Target nuclease: MEEAEIVRRMIKRLNSIPGVYCLRTHGGSFQQKGTPDVLGSAHGHFFAIEAKRSEKEKPKKAQQYNLKKFREAGGRTFVSWDPQAQEVVEWITSLSG

Starting minibinder (91 residues): MTKEEFYKEVKKAADKSLNEEIDGKEFEKMIKEIVEKYDLNERMKYLLQFIASAGKEEDEELRRKAIKAGLALVKRDVLAGKWLKNGKDNN

Here is the predicted structure of the unmutated complex.
Amino acid sequence: MEEAEIVRRMIKRLNSIPGVYCLRTHGGSFQQKGTPDVLGSAHGHFFAIEAKRSEKEKPKKAQQYNLKKFREAGGRTFVSWDPQAQEVVEWITSLSG
Amino acid sequence: MTKEEFYKEVKKAADKSLNEEIDGKEFEKMIKEIVEKYDLNERMKYLLQFIASAGKEEDEELRRKAIKAGLALVKRDVLAGKWLKNGKDNN
């Protein structure tokens, strides 16, 4: 499955959850190298997803740096190849408990 | 105060998008100009990128809700003083 389709399915699944809004980032809008593929808000918690085609793919150095800066600023980050975004869903569920 | 001016600029752009006074391309341009005007921390730059992306959504419900959610996060961070790159508690 191609990365773009994985991202589309993640967004569809996550946006079906009340209080969750996430979107694919626009390439080149702010010319930031390594921008995460998905940015979102879940019940007032800002998060980012770097999508990969498989577990064997790893974020590039620029992507790792940007995810680190995102986390340091208080955001939650994920690296995922799961079109159902199960790890993200589990995290969102944990916000209520 | 500079934080009030920043938030006011972001809110003005968001309101124009919500009121359909500008399209997604014009909205993104306004947000980009704001990002270039202030020395924002990385989180605020990502928040504004999220808002700009939301303005391009064809699903009207998602567009409106995502813009509003993003604006709320911007407001929260601005009120907490967590919006500039060189702020004391920006890291």
């Amino acid at each position: 499955m191609e990365e773009a389709e994985i991202v589309r399915r993640m967004i569809k699944r996550l946006n079906s959850i009340p209080g969750v809004y996430c979107l694919r980032t626009h390439g080149g809008s702010f010319q930031q190298k390594g921008t995460p593929d998905v940015l979102g808000s879940a019940h007032g918690h800002f998060f980012a997803i770097e999508a990969k085609r498989s577990e064997k793919e790893k974020p590039k150095k620029a992507q790792q740096y940007n995810l680190k800066k995102f986390r340091e600023a208080g955001g939650r980050t994920f690296v995922s190849w799961d079109p159902q975004a199960q790890e993200v869903v589990e995290w969102i569920t944990s916000l209520s408990g | 105060m500079t934080k009030e001016e920043f938030y006011k600029e972001v809110k003005k752009a968001a309101d124009k998008s919500l009121n359909e006074e500008i399209d997604g391309k014009e909205f993104e341009k306004m947000i980009k100009e704001i990002v270039e005007k202030y020395d924002l921390n990385e989180r605020m730059k990502y928040l504004l990128q999220f808002i700009a992306s939301a303005g391009k959504e064809e699903d009207e419900e998602l567009r409106r809700k995502a813009i509003k959610a993003g604006l709320a996060l911007v407001k929260r961070d601005v009120l907490a003083g967590k919006w500039l790159k060189n702020g004391k508690d920006n890291n």

The site comprised target strand residues Y21, L23, L39 and F46, a loop carrying F30, and a helix bearing K69, F70 and A73. In the starting design, binder helix 2 lay against the loop, helix 3 spanned the site, and helix 4 met the strands. All structures and binding outcomes here were computed, and none was checked by experiment.

## Design 1: K45D

K45D reversed the charge of a binder helix 3 residue that only grazed target Q32. Predicted affinity was essentially unchanged, and the starting design remained the running best. The aspartate made no persistent target contact, suggesting a peripheral position.

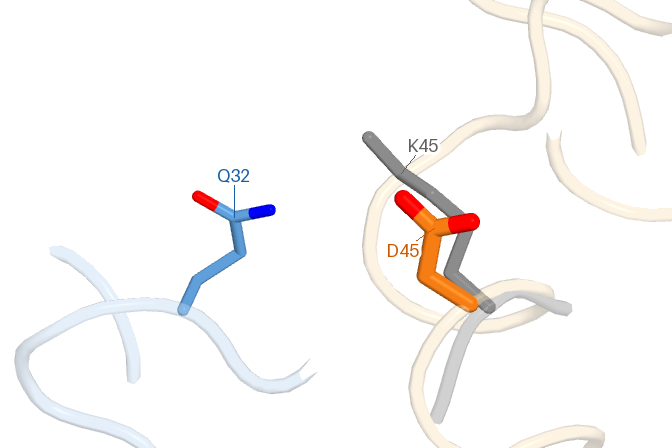
Binder mutation K45D beside target Q32, with the old side chain in gray, the new one in orange and target residues in blue. The close-ups each come from a single predicted structure, whose polar contacts are dashed; the text goes by what most predictions agree on, which may be fewer bonds.

## Design 2: E28N, R43Y, A69W

Before these mutations, binder E28 brushed target S29, R43 rested on target F46 and A73, and A69 met target Y21. The combination was predicted to bind more weakly and was dropped. Binder N28 still brushed target S29, Y43 added target F70 and G75, and W69 shifted to target S41. Binder E57 and L62 both lost target L23, which may have outweighed the gains, although no single mutation could be blamed.

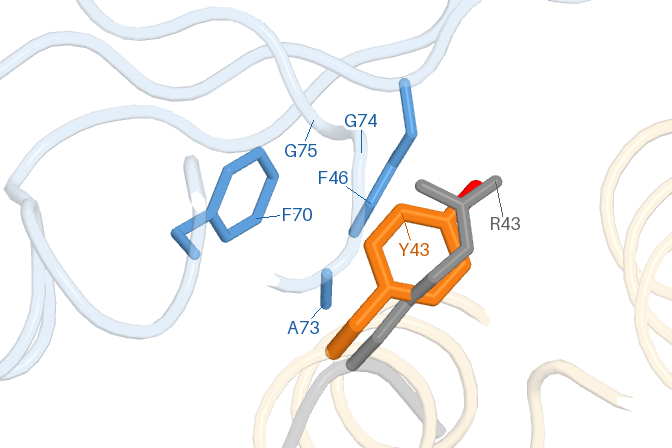
Binder mutation R43Y with target F46, F70, A73, G74 and G75.

## Design 3: A54R

A54R replaced a small helix 3 residue in marginal contact with target L23. Predicted affinity decreased sharply, and alanine was retained. The variant could not be placed reliably, perhaps because a long, charged side chain had no room against the target strand.

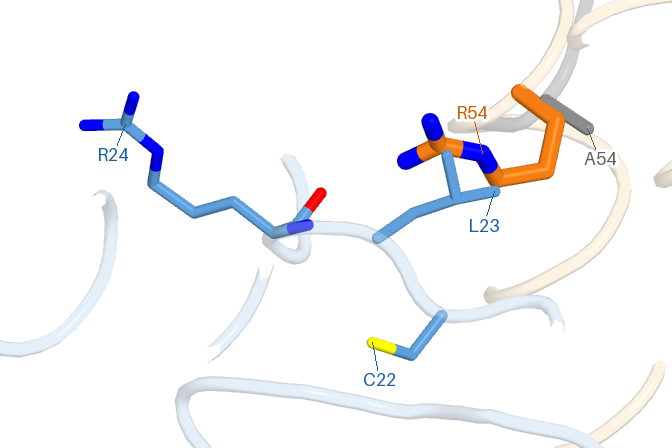
Binder mutation A54R, overlaid on the earlier design's pose, with target C22, L23 and R24.

## Design 4: K56N, E57R, K65I

The original binder residues K56, E57 and K65 contacted target H26, L23 and Y21, respectively. The predicted effect of replacing all three was strongly negative, and none of the mutations was kept. No dependable binding mode emerged, leaving their separate roles unresolved.

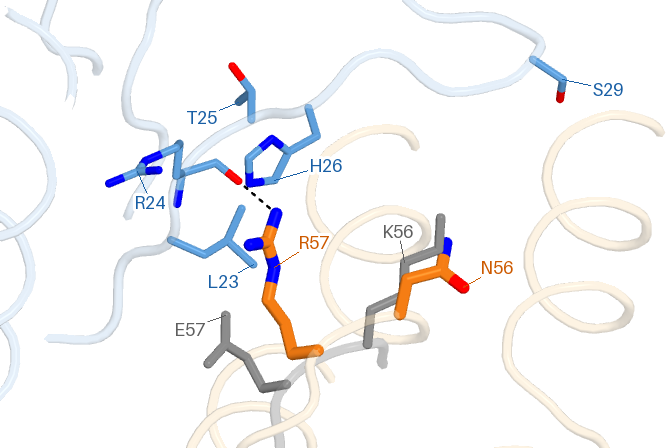
Binder mutations E57R and K56N with target L23, R24, T25, H26 and S29.

## Design 5: K65W

K65W altered the helix 4 lysine lying against target Y21. This design was predicted to bind much more weakly and was discarded. Its placement was uncertain, but a rigid indole may not have fitted where a flexible lysine could.

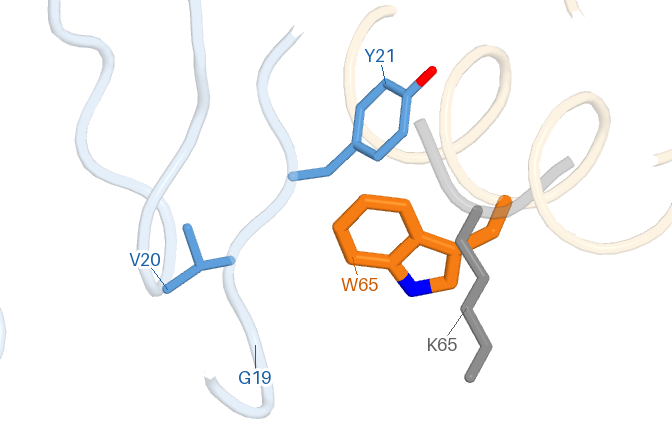
Binder mutation K65W with target G19, V20 and Y21.

## Design 6: F50L

F50L removed the helix 3 ring seated among target Y21, L23, L39, G40 and F46. The mutation was predicted to impair binding severely, so phenylalanine stayed. No reliable complex was obtained. Leucine, although hydrophobic, probably could not cover this patch as a broad aromatic ring did.

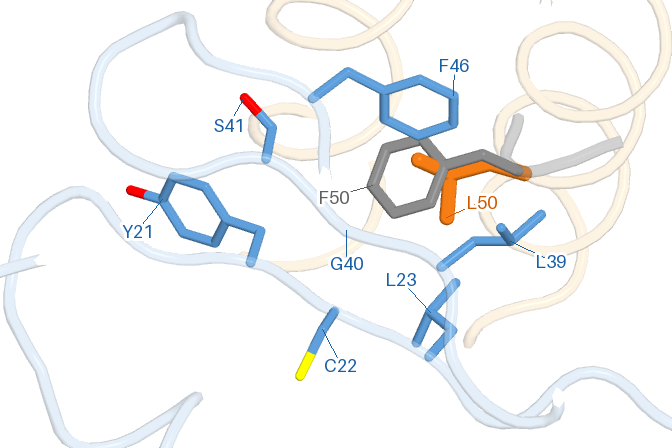
Binder mutation F50L with target residues including Y21, L23, L39 and F46.

## Design 7: L73K

L73K introduced a charge where binder helix 4 leaned on target G44 and F46. A large decrease in predicted affinity left the running best unchanged. The lysine hydrogen-bonded to the target G44 backbone but lost target F46, while binder R76 lost its own bond to that backbone. The exchange apparently sacrificed hydrophobic packing for no net polar gain.

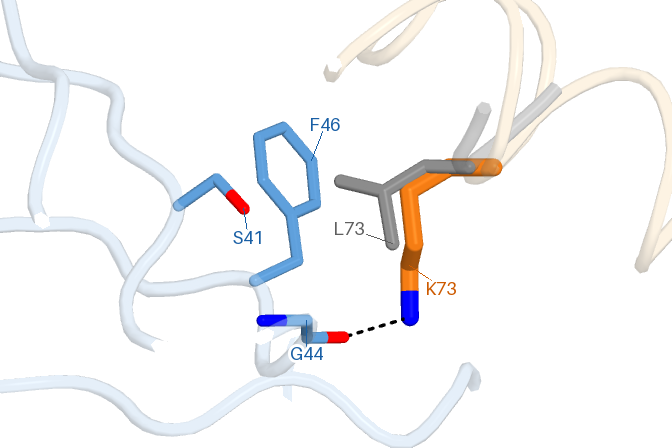
Binder mutation L73K with target S41, G44 and F46.

## Design 8: S53N

S53N enlarged a helix 3 residue that skimmed target L23, R24, T25 and H26. The predicted effect was neutral, and the mutation was not retained. Asparagine remained loosely associated with the first three, and binder E28 gained contact with target F30. Either small polar residue seemed acceptable.

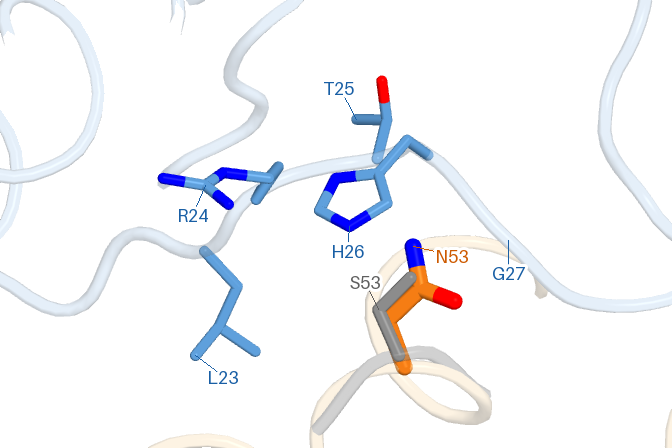
Binder mutation S53N with target L23 through G27.

## Design 9: L47M, F50Y, L62N

Binder L47 had touched target F46, F50 had covered the hydrophobic strand patch, and L62 had met target N15, Y21 and L23. Together, the mutations were predicted to leave binding about the same and were not carried forward. Binder M47 kept its contact, Y50 preserved most of the ring's packing and hydrogen-bonded to the target Y21 backbone, and N62 disengaged. Gains and losses may have cancelled.

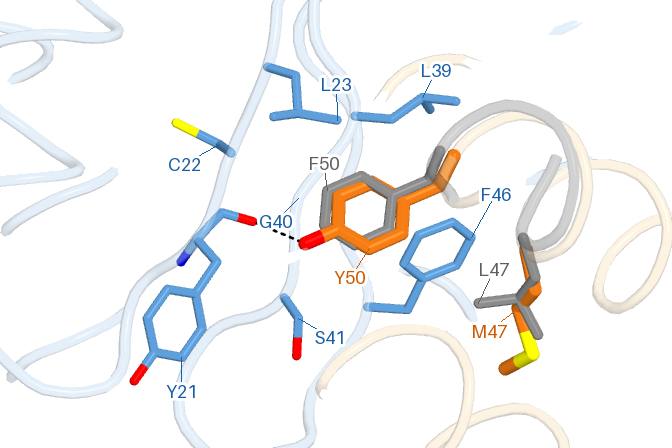
Binder mutations F50Y and L47M with target residues including Y21, L23, L39 and F46.

## Design 10: R43F, F50L, R76T

Here F50L, at the strand patch, accompanied mutations of binder R43, which contacted target F46 and A73, and binder R76, which hydrogen-bonded to the target G44 backbone. Predicted affinity decreased greatly, and the set was rejected. No trustworthy arrangement was found. F50L alone had behaved similarly and could have accounted for the result.

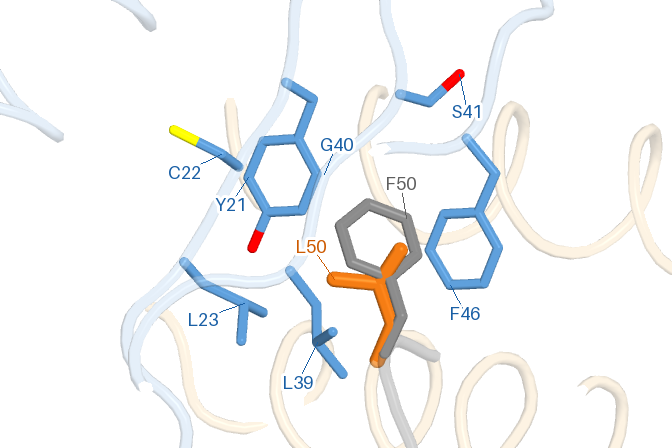
Binder mutation F50L among target residues including Y21, L23, G40 and F46.

## Design 11: A69E

A69E placed an acidic side chain at the helix 4 position facing target Y21. Predicted affinity hardly moved, and the starting design stayed the running best. Glutamate kept that contact and hydrogen-bonded to target S41, possibly offsetting the separation of binder L62 from target Y21.

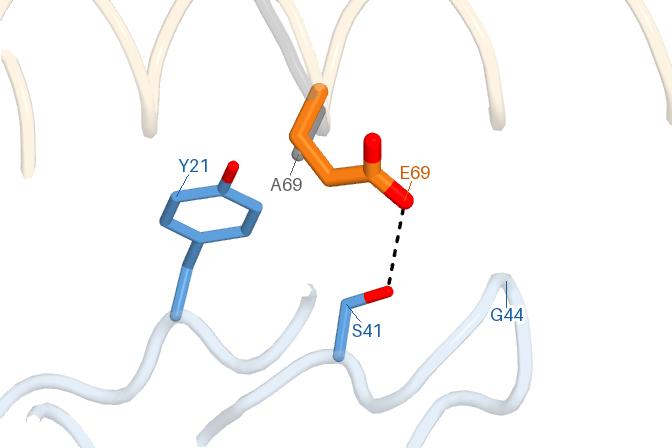
Binder mutation A69E with target Y21, S41 and G44.

## Design 12: A69L

A69L exchanged the same alanine, next to target Y21, for a larger hydrophobic residue. The variant was predicted to bind far more weakly and was set aside. Leucine reached target Y21 and S41, while binder L62 lost target N15 and L23, as in the design containing A69W. Because glutamate was tolerated, nonpolar bulk may have shifted helix 4, though the contacts did not fully explain so large an effect.

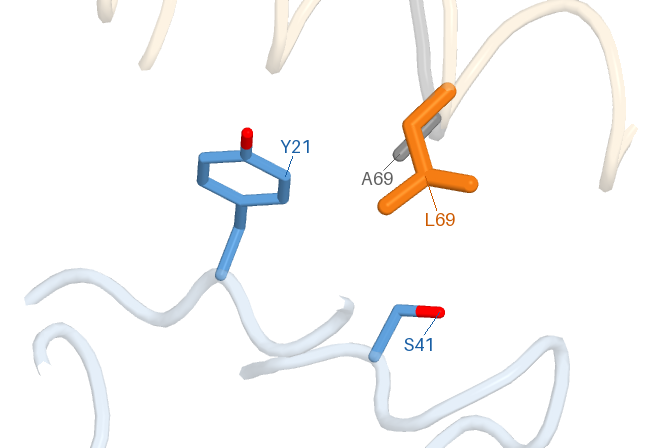
Binder mutation A69L with target Y21 and S41.

## Design 13: K32E

K32E reversed the charge of a helix 2 residue resting on target F30. It was predicted to improve binding, and this design became the running best. Glutamate retained that packing and hydrogen-bonded to target S29, while binder Y46 bonded to the target N66 backbone. These additions may have outweighed the lost contacts of binder I31 with target F30 and binder F50 with target Y21.

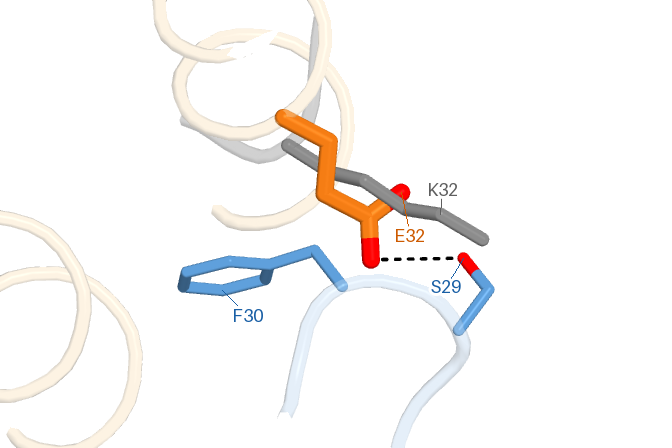
Binder mutation K32E with target S29 and F30.

## Design 14: E42I

In the K32E background, E42I replaced a helix 3 glutamate that lightly touched target Q32, K69 and A73. Predicted affinity increased, and both mutations were carried forward. Isoleucine settled against target N66 and K69, and binder R43 reached target F70. Both hydrogen bonds gained in the preceding design disappeared, although binder E28 now bonded to target S29. Closer nonpolar packing along the target helix was a plausible cause of the gain.

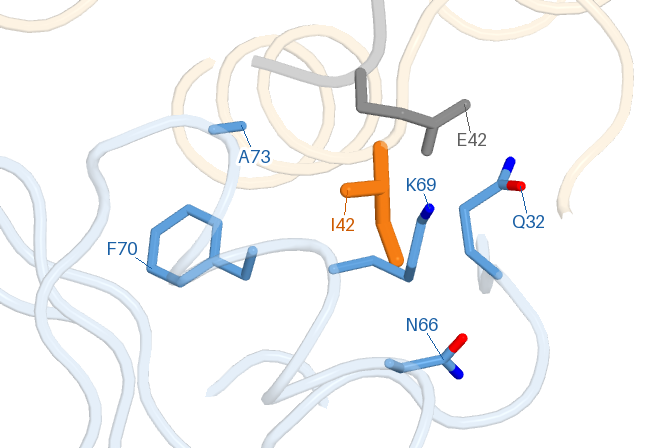
Binder mutation E42I with target Q32, N66, K69, F70 and A73.

## Design 15: K12E, V35M, K45D

In the running best, binder K12 in helix 1 had no lasting target contact, V35 in helix 2 met target F30, and K45 grazed target Q32. The triple mutant was predicted to bind more tightly and became the running best. Of the new residues, only M35 engaged the target, still at F30. Methionine may have fitted that ring better, and K45D alone had been neutral earlier, but the added negative charge could also have contributed.

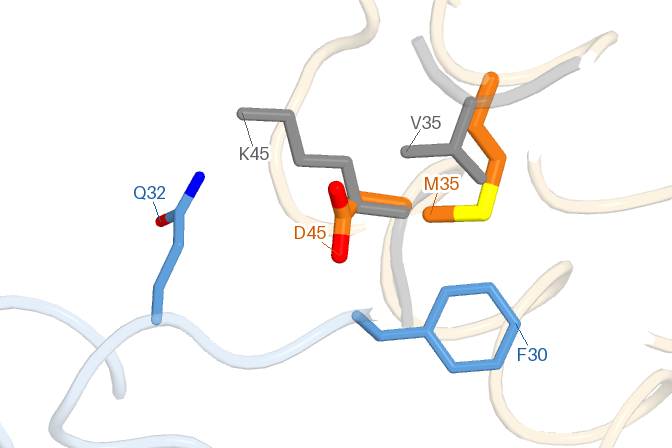
Binder mutations V35M and K45D with target F30 and Q32.

## Design 16: A54F

A54F put an aromatic ring in place of the alanine just within reach of target L23. The predicted effect was strongly negative, and the mutation was dropped. Phenylalanine contacted target Y21, C22 and L23, but binder F50, E57 and L62 all lost target L23. Taken with A54R, this suggested crowding by large side chains, whether charged or hydrophobic.

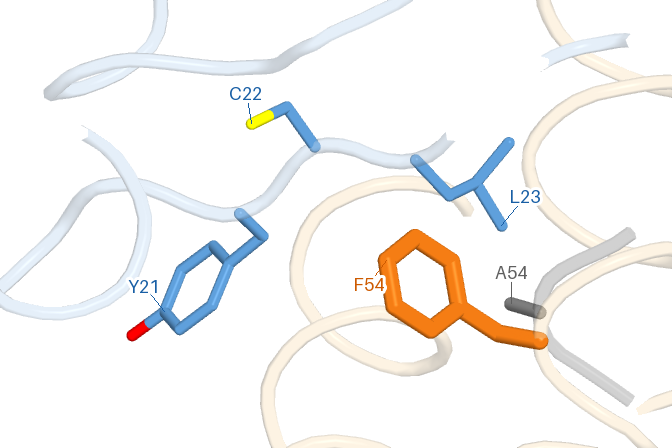
Binder mutation A54F with target Y21, C22 and L23.

## Overall best and target preferences

Design 15, carrying K12E, K32E, V35M, E42I and K45D, ranked highest. Its interface was modelled with confidence, and it was predicted to bind much more tightly than the starting design.

Final sequence: MTKEEFYKEVKEAADKSLNEEIDGKEFEKMIEEIMEKYDLNIRMDYLLQFIASAGKEEDEELRRKAIKAGLALVKRDVLAGKWLKNGKDNN

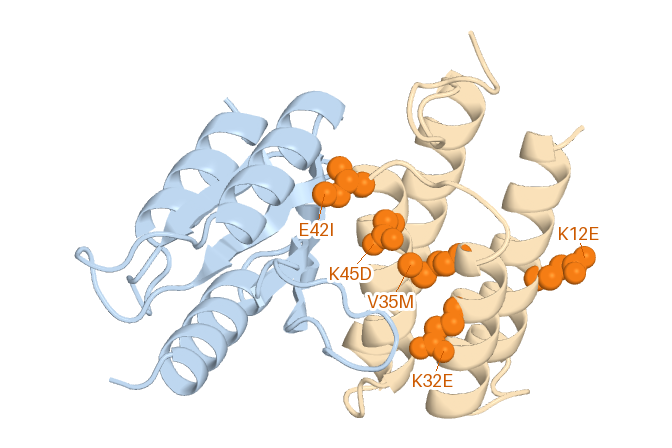
The final complex, with the target in pale blue, the binder in pale orange and side chains differing from the start as orange spheres.

The predictions favored an aromatic residue at binder position 50 over the target's hydrophobic strands, with binder Y46, L47 and L73 around target F46 and binder R76 bonded to the target G44 backbone. At the flanks, they favored nonpolar isoleucine at binder position 42 against the target helix and glutamate at position 32 beside target F30. Methionine at position 35 met the same ring but was supported only in combination.

On the binder, the predictions disfavored leucine at 50, large side chains at 54, tryptophan at 65, nonpolar bulk at 69 and lysine at 73. New contacts generally did not help when they displaced existing packing on target L23 or F46.